User: One residue stands out at this site: a phenylalanine in a loop of the target, a large aromatic side chain offered to whatever binds there. The target is a type II toxin-antitoxin system PemK/MazF family toxin from Campylobacterales, and the binder is an 88-residue miniprotein. How does the starting design meet that phenylalanine?
Target sequence: MVGDIYYINMPYSDFTKSKGRPVLVFQSISKDDFLILPLTSNLSREGIKITTEDIADGSLKKDSVIIVPKLTAVDSSLIKGSKFIASLKEKSFLHVKKTLCEKLEC
Starting binder sequence: NSSDEARARIERVARRLLRITRRLLGHRRLRLARRRVTDPRSGRTYTVVAVLVGNRIVAAATFDARGRLWPSPPLPASSFDEVVELPA

Predicted starting complex, target first:
């Protein structure tokens, strides 16, 4: 769960439709609440680039950017009902945490 | 009661978002924004809480009336009614 990438349905601004988007589960807030970071294949976006070299399990179809700091809180049921895409290697996830922690002064 | 529980959950998550984003952005001026949004098809209302830097939303949480989290819609920063500037 934490450190994993899922394809979740995100609503449009009018709530009439939703679209699947890849997201990284970044941190647990509580038993039922998680913080996520969206991914984009637009490699010009500022963020943390990931490639197949960062993947421990599953597969990532395209090189992507983890969009930082676009943090979003979601309920765990959204993640549990979604499609698993990939797991980051431990060192790659630690790099994401360290990058955010450097900015968060952890 | 469930209304009090929803408010407490909203405040807890909002405080966590603020703490994380404040540390991420250092001493940048942050604003906390809030808005109620109604889904026109269902009539359901949601509370959106966002952290802003200038006109950019950097973090968000969306809650239903029971305080459960929903994925946040892509709202522009100009759409928020209650915006409070936070101390550095």
């Amino acid at each position: 769960m934490v450190g994993d990438i899922y394809y979740i349905n995100m609503p449009y601004s009018d709530f009439t439709k939703s679209k699947g988007r890849p997201v990284l589960v970044f941190q647990s807030i509580s038993k039922d609440d998680f913080l996520i970071l969206p991914l984009t294949s637009n490699l010009s976006r500022e963020g943390i680039k990931i490639t197949t070299e960062d993947i421990a399990d599953g597969s990532l179809k395209k090189d992507s950017v983890i969009i930082v700091p676009k943090l979003t809180a979601v309920d765990s049921s959204l993640i549990k009902g979604s499609k698993f895409i990939a797991s980051l290697k431990e060192k790659s996830f630690l790099h994401v945490k360290k990058t955010l922690c450097e900015k968060l002064e952890c | 009661n469930s209304s009090d529980e929803a408010r407490a959950r909203i405040e807890r998550v909002a405080r966590r978002l603020l703490r994380i984003t404040r540390r991420l952005l250092g001493h940048r001026r942050l604003r906390l924004a809030r808005r109620r949004v109604t889904d026109p098809r269902s009539g359901r209302t949601y509370t959106v809480v966002a952290v802003l830097v200038g006109n950019r939303i950097v973090a968000a949480a969306t809650f239903d009336a029971r305080g459960r989290l929903w994925p946040s819609p892509p709202l522009p920063a100009s759409s928020f009614d209650e915006v409070v500037e936070l101390p550095a």

Model: It is Phe15 of the target, and the binder's Val37, Asp39, Tyr46 and Pro73 all pack against it. Elsewhere, binder helix 1 runs over target residues such as Ile29, Asp33 and Leu104, and binder strand 3 pairs backbone to backbone with the target's Leu71 and Ala73. The structures and every binding call here come from computed interface scores, not from experiments.

User: Start beside that ring, on binder strand 1. What is the expected effect of Asp39Asn on binding?

Model: No real effect is expected, so the starting design remains the incumbent. Asp39 packs on the target's Phe15; Asn39 still does, and its side chain adds a hydrogen bond to the Phe15 backbone. Binder Arg41 loses its own hydrogen bond to that backbone, so gain and loss may roughly cancel.

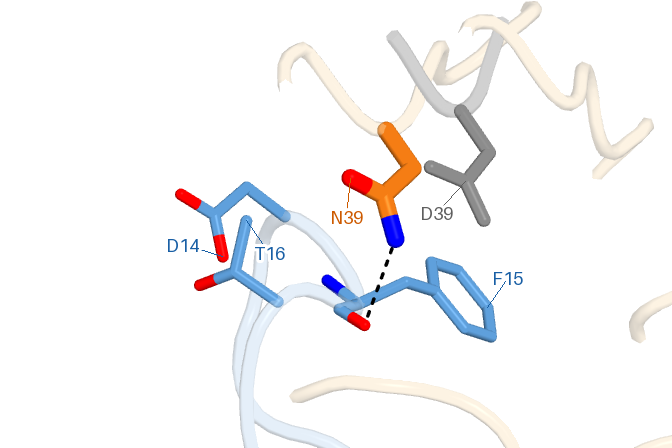
Close-up of Asp39Asn, old side chain gray and new one orange, with target residues Asp14, Phe15 and Thr16 in blue. In every panel, a dashed line is a polar contact in that particular model; some don't hold up in repeat predictions, and the text doesn't count them.

User: If we introduced Ile20Val in the middle of helix 1, should we expect the binder to improve?

Model: Yes, improvement is predicted, and this mutant becomes the incumbent. Ile20 packs on the target's Leu71 and Leu104, whereas Val20 packs on Gln27 and Ile29. Nearby, Arg16 now reaches Ser30 and Leu24 reaches Phe26, though Arg41 loses its bond to the Phe15 backbone and Ala59 its contact with Leu71. The smaller side chain probably lets the helix settle differently on the target.

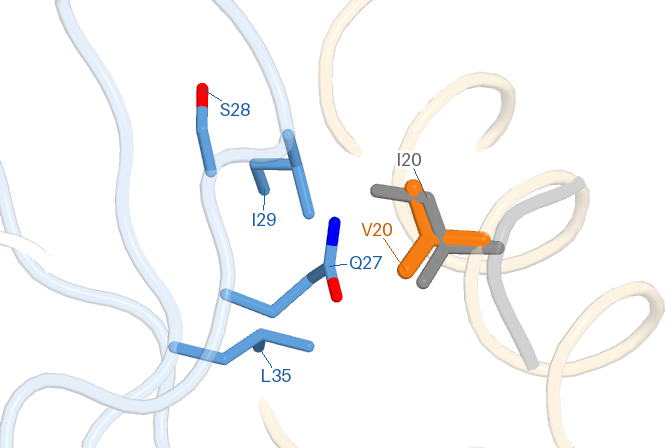
Close-up of Ile20Val, with the old binder laid onto the new pose and target residues Gln27, Ser28, Ile29 and Leu35 drawn.

User: Is Val13Lys, also on helix 1, expected to be affinity-enhancing or affinity-reducing?

Model: Enhancing, by prediction, so Lys13 is carried forward. Val13 makes only slight contact with the target's Ile29 and Asp33; Lys13 forms a salt bridge with Asp33. Two other salt bridges disappear, Arg9 with Asp75 and Arg28 with Glu105. A positive charge facing Asp33 is the likely benefit.

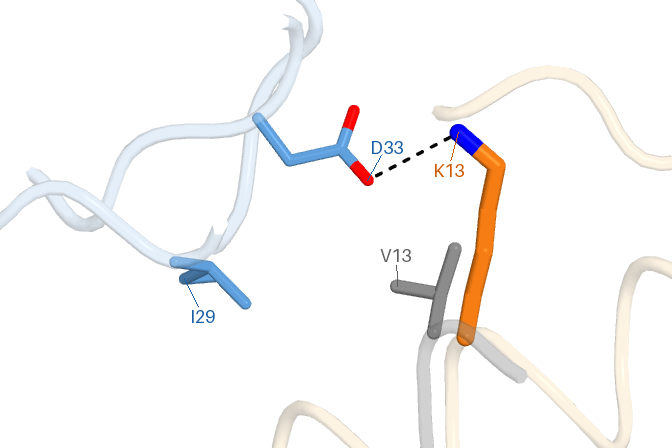
Close-up of Val13Lys with target residues Ile29 and Asp33.

User: Does combining Val37Ile with Asp39Asn on strand 1 improve binding, or is it a liability?

Model: The pair is predicted to improve binding, and it becomes the incumbent. Residue 37 trades a light touch on the target's Phe15 for light touches on Ser13 and Asp14. Asn39 again packs on Phe15 and hydrogen-bonds to its backbone. Arg28 also regains its salt bridge with Glu105. Asp39Asn alone is neutral in the starting design, but the background differs here, so the credit can't be divided.

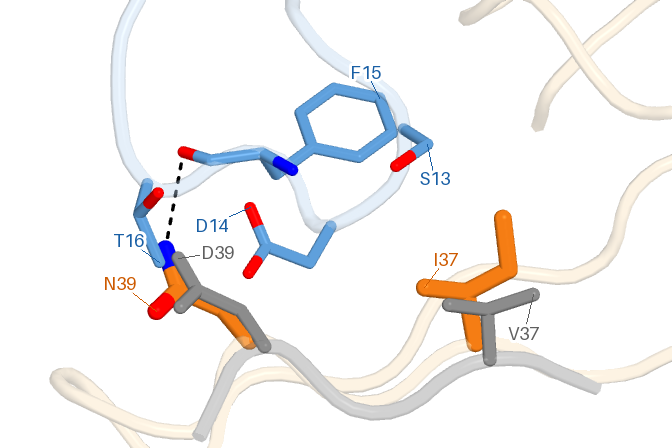
Close-up of Val37Ile and Asp39Asn with target residues Ser13, Asp14, Phe15 and Thr16.

User: Now a loop near the binder's far end. Is it correct to say that the Pro74Ser mutant outperforms the incumbent?

Model: No, the two are predicted to be on par, and the incumbent stays. Pro74 lightly touches the target's Pro11, Tyr12 and Ser13, while Ser74 hydrogen-bonds to Lys70 instead. The new polar contact may simply offset the old nonpolar ones.

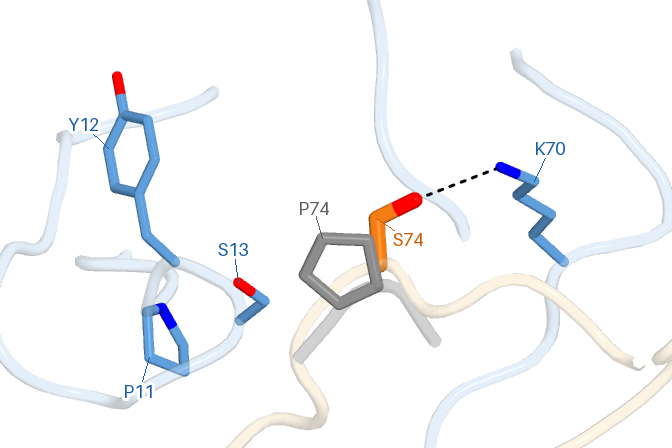
Close-up of Pro74Ser with target residues Pro11, Tyr12, Ser13 and Lys70.

User: What is the expected effect of Ile37Val together with Ala60Arg, the latter on strand 3?

Model: No meaningful effect is predicted, so neither change is kept. Val37 loses the light contacts with the target's Ser13 and Asp14. Residue 60 keeps its backbone-to-backbone hydrogen bonds with Leu71 and Ala73, and the long arginine side chain adds no contact of its own. Because the backbone does the work at 60, the side chain there probably matters less.

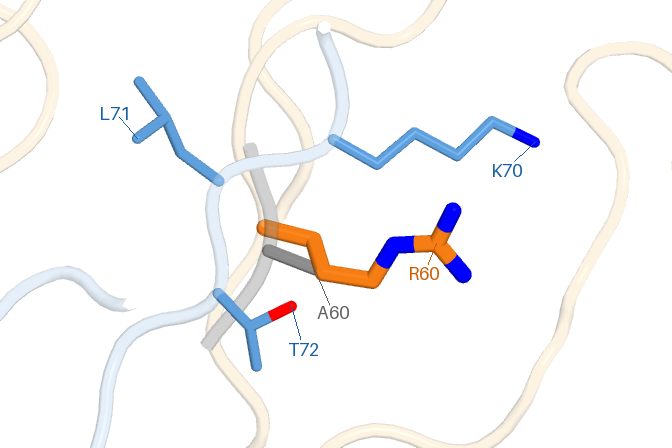
Close-up of Ala60Arg with target residues Lys70, Leu71 and Thr72.

User: If we introduced Tyr46Trp on strand 2 and Ala60His on strand 3, should we expect the binder to improve?

Model: No, no meaningful change is predicted, and the incumbent stands. Trp46 packs on the target's Phe15 just as Tyr46 does, one aromatic replacing another. His60 keeps the backbone bonds to Leu71 and Ala73 and also packs on Thr72. Against that, Asn39 loses both its contacts with Phe15, which may offset the gain.

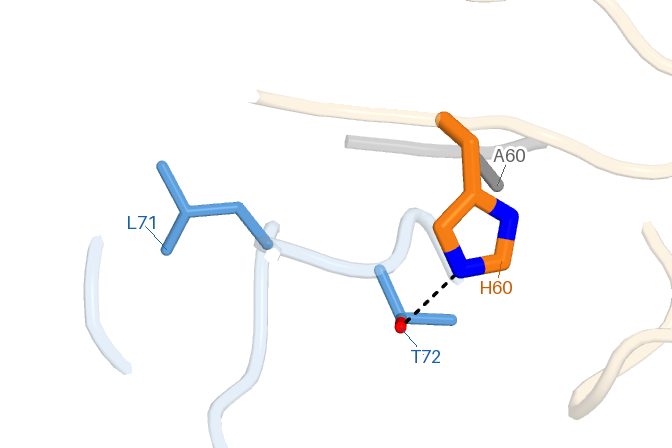
Close-up of Ala60His with target residues Leu71 and Thr72.

User: Is Arg16Met, on helix 1, expected to be affinity-enhancing or affinity-reducing?

Model: Neither, according to the prediction; the incumbent keeps Arg16. The arginine packs on the target's Ser30, and Met16 packs on both Ile29 and Ser30. Since the arginine makes no salt bridge here, an uncharged side chain can plausibly replace it.

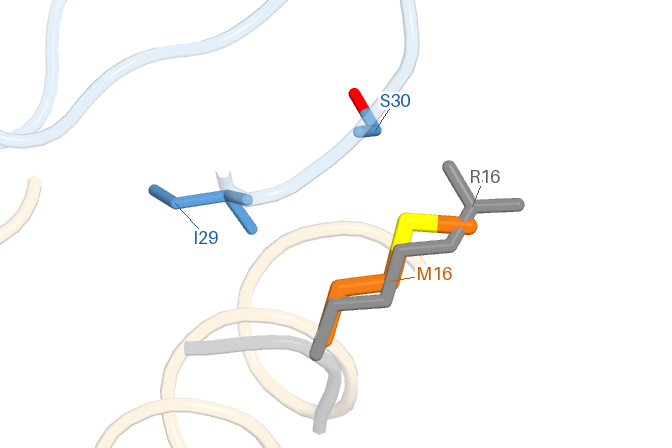
Close-up of Arg16Met with target residues Ile29 and Ser30.

User: Does pairing Lys13Pro with Pro74Met improve binding, or is it a liability?

Model: It is predicted to be a severe liability, and it is dropped. Pro13 has no steady contact with the target, so the salt bridge from Lys13 to Asp33 is gone, although Arg16 picks up one with the same residue. Met74 packs on Lys70. Proline also tends to disrupt a helix, which makes position 13 the likelier culprit, but the pair doesn't prove it.

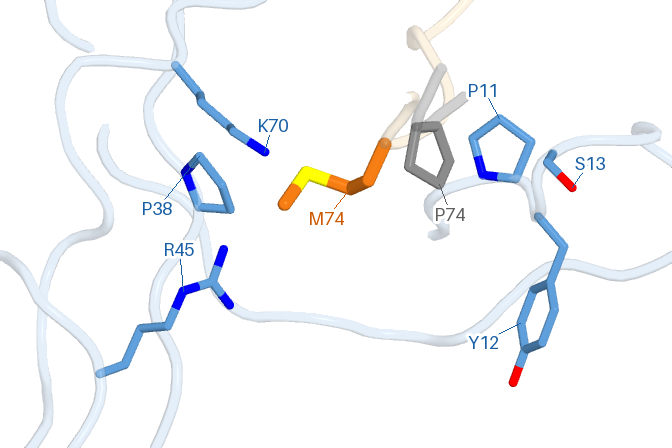
Close-up of Pro74Met with target residues Pro11, Tyr12, Ser13 and Lys70 among those drawn.

User: Is it correct to say that the mutant with Pro40Ser in a loop and Trp70Arg on strand 4 outperforms the incumbent?

Model: No, performance is predicted to be level, and the incumbent is unchanged. Pro40 packs on the target's Asp14 and Thr16, and Ser40 only grazes them. Trp70 packs on Phe15, while Arg70 merely brushes Ala73. Contacts are lost without a predicted penalty, and the structures don't explain why.

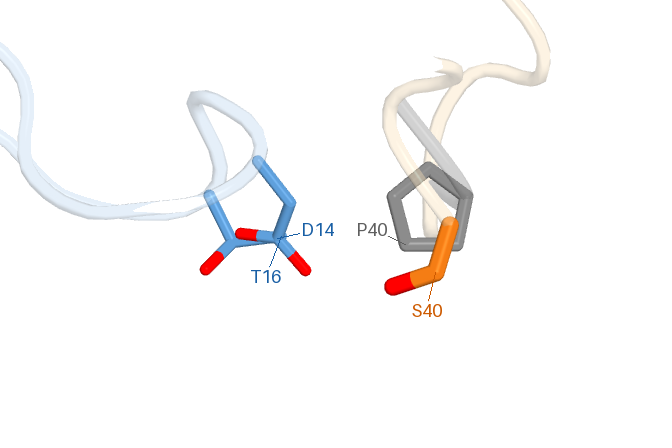
Close-up of Pro40Ser with target residues Asp14 and Thr16.

User: What is the expected effect of Val53Lys on strand 2 with Ile57Val on strand 3?

Model: Binding is expected to be enhanced, and the pair is carried forward. Val53 has no steady contact with the target, whereas the Lys53 side chain hydrogen-bonds to the backbone of Leu104 and Glu105. Residue 57 touches Pro69 lightly either way. Arg28 gives up its contacts with Leu104 and Glu105, so lysine may be taking over that role. The changes aren't tested separately.

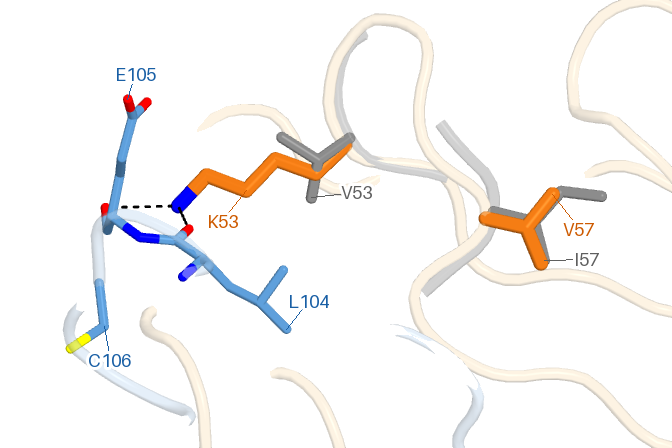
Close-up of Val53Lys and Ile57Val with target residues Leu104, Glu105 and Cys106.

User: If we introduced Gly26Val and Pro40Asn, both in loops, should we expect the binder to improve?

Model: No, a decline is predicted, and the incumbent stays. Val26 loses a slight contact with the target's Cys106, and Asn40 loses the packing of Pro40 on Thr16. Those losses may contribute, but the pair doesn't show which change does the harm.

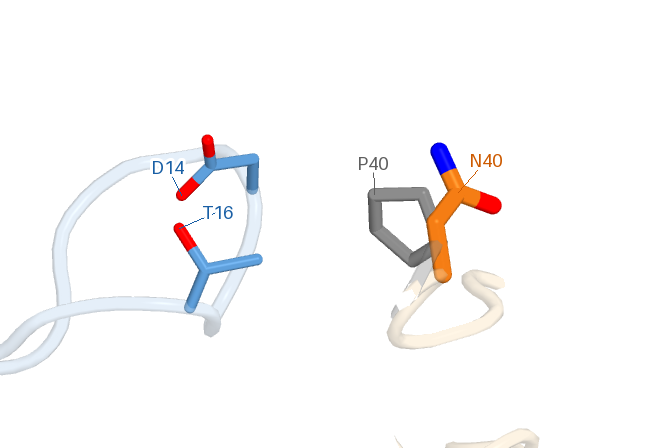
Close-up of Pro40Asn with target residues Asp14 and Thr16.

User: Is Leu25Met, on helix 1, expected to be affinity-enhancing or affinity-reducing?

Model: Reducing, by prediction, so Leu25 remains. Both side chains pack on the target's Leu104, and no other contact shifts. The contacts therefore don't account for the decline.

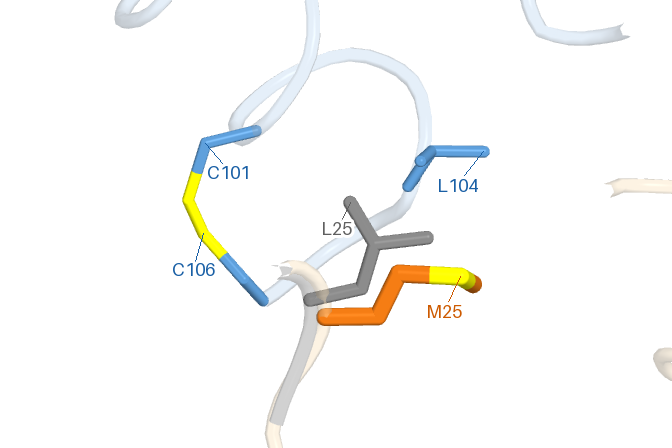
Close-up of Leu25Met with target residues Cys101, Leu104 and Cys106.

User: Does Ile37Leu with Leu69Arg, on strands 1 and 4, improve binding, or is it a liability?

Model: It is a large liability in the prediction, and the incumbent holds. Leu37 still packs on the target's Phe15. Arg69 keeps Leu69's packing on Asp33, Ala73 and Val74 and even gains a salt bridge with Asp33. Placing a charge in a largely nonpolar contact may cost more than that bridge returns, though the two changes aren't separated.

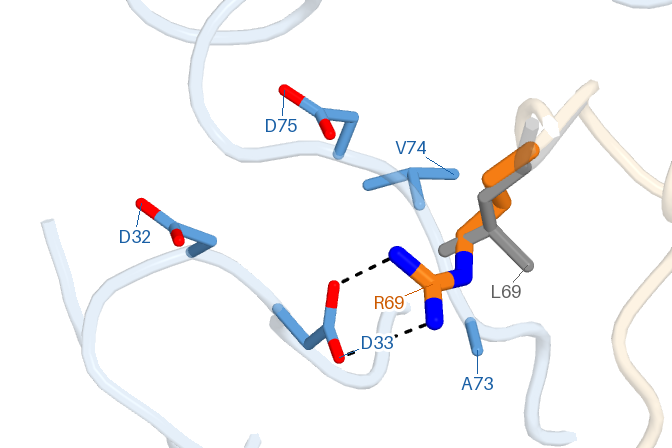
Close-up of Leu69Arg with target residues Asp32, Asp33, Ala73, Val74 and Asp75.

User: Is it correct to say that the Arg7Asp mutant, changed near the start of helix 1, outperforms the incumbent?

Model: No, it is predicted to underperform, and Arg7 stays. Neither side chain has a steady contact with the target, so the contacts offer no explanation. The reversal from positive to negative charge may matter at longer range.

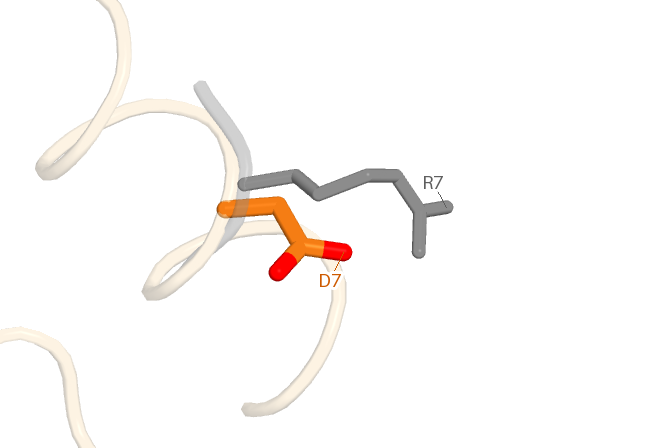
Close-up of Arg7Asp, where no target residue is close enough to be drawn.

User: What is the expected effect of Thr62Asp, on strand 3?

Model: It is expected to diminish binding, so the incumbent keeps Thr62. The threonine packs on the target's Phe15; Asp62 doesn't. Ile37 and Asn39 lose their contacts with that ring as well. A negative charge is probably a poor neighbor for this aromatic patch.

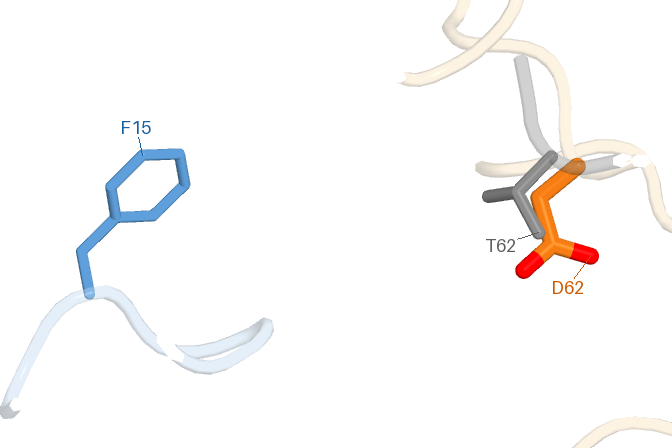
Close-up of Thr62Asp with target residue Phe15.

User: If we introduced Pro71Leu, in the loop after strand 4, should we expect the binder to improve?

Model: No, the prediction is a decline, and Pro71 is retained. The proline packs on the target's Met10, Pro11, Val74 and Leu78, and Leu71 keeps only the first two. Asn39 and Thr62 also lose contacts with Phe15. Leucine is nonpolar too, so the likely problem is fit, not polarity.

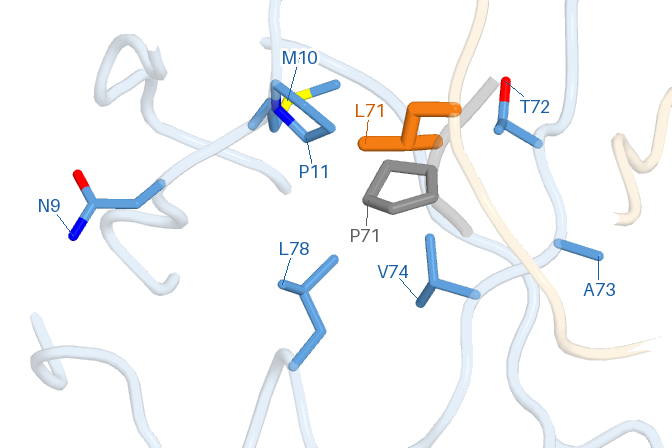
Close-up of Pro71Leu with target residues Met10, Pro11, Val74 and Leu78 among those drawn.

User: Is Leu24Ser, on helix 1, expected to be affinity-enhancing or affinity-reducing?

Model: Reducing, by prediction, and the incumbent stays. Leu24 packs on the target's Phe26 and Gln27. Ser24 hydrogen-bonds to Gln27 but loses the packing, and Val58 loses its contact with Pro69. One polar contact probably doesn't repay the lost nonpolar surface.

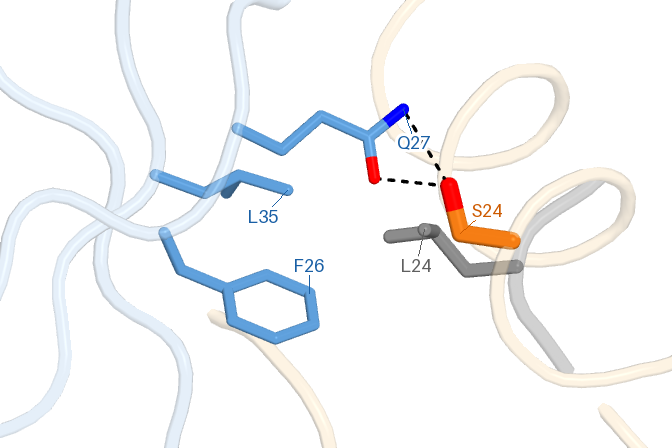
Close-up of Leu24Ser with target residues Phe26, Gln27 and Leu35.

User: Does Arg16Lys with Ile37Met improve binding, or is it a liability?

Model: Neither; the pair is predicted to be neutral, and the incumbent stays. Lys16 keeps the packing on the target's Ile29 but not on Ser30, and Met37 packs on Phe15 as Ile37 does. The main contacts survive, which fits the flat result.

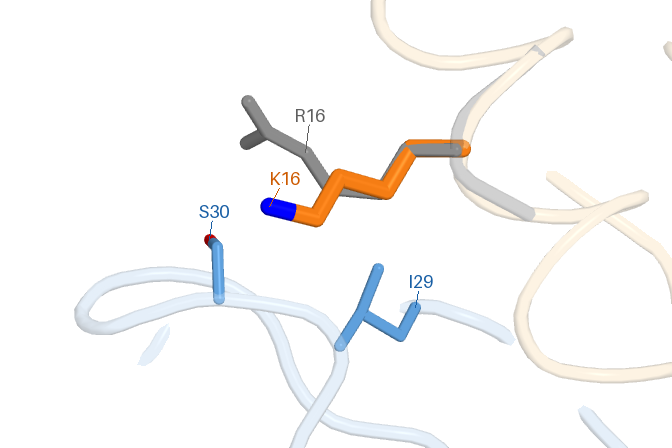
Close-up of Arg16Lys with target residues Ile29 and Ser30.

User: Which design is best overall, then, and what does it carry?

Model: The best is the mutant that brought in Val53Lys and Ile57Val. It also carries Ile20Val, Val13Lys, Val37Ile and Asp39Asn, and it is predicted to be far better than the starting design.
Final binder sequence: NSSDEARARIERKARRLLRVTRRLLGHRRLRLARRRITNPRSGRTYTVVAVLKGNRVVAAATFDARGRLWPSPPLPASSFDEVVELPA

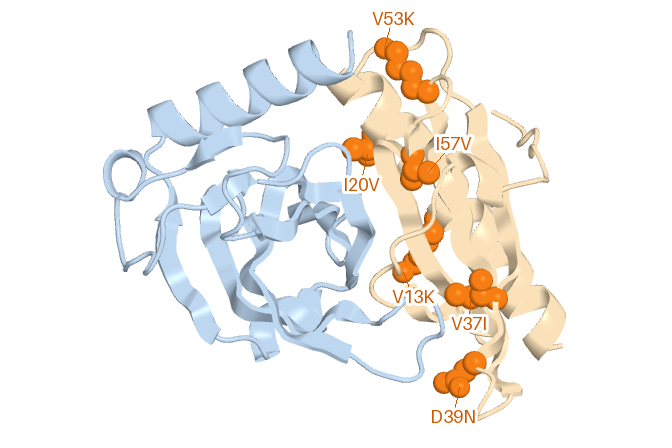
The whole final complex, target pale blue and binder pale orange, with the side chains that differ from the start shown as orange spheres.

User: What does this target want from a binder?

Model: The predictions favor four things.

Around the target's Phe15, they favor a snug, mostly uncharged surface. Residue 46 can be tyrosine or, it seems, tryptophan, and residue 37 should be nonpolar. Asn39 is in the best design, but its value is unproven alone. Keep Thr62 and avoid aspartate there.

Along helix 1, they favor Lys13 opposite Asp33, Val20 near Ile29, and leucine at 24 and 25, where serine and methionine respectively are predicted to cost affinity. Residue 16 tolerates arginine, methionine and probably lysine. Avoid proline at 13, with the caveat that it was paired, and avoid aspartate at 7.

Against Leu71 and Ala73, they favor keeping the backbone pairing of strand 3; the side chain at 60 looks flexible. Pro71 suits the pocket of Met10, Pro11, Val74 and Leu78 better than leucine does. Leu69 is best left nonpolar, though arginine was judged only in a pair.

Near Leu104 and Glu105, they favor a lysine at 53 that can reach the target's backbone, again with the doubt of a paired change. The broader lesson is that a new polar contact seems to help where little was there before, as at 13 and probably 53, and not where it replaces good packing, as at 24.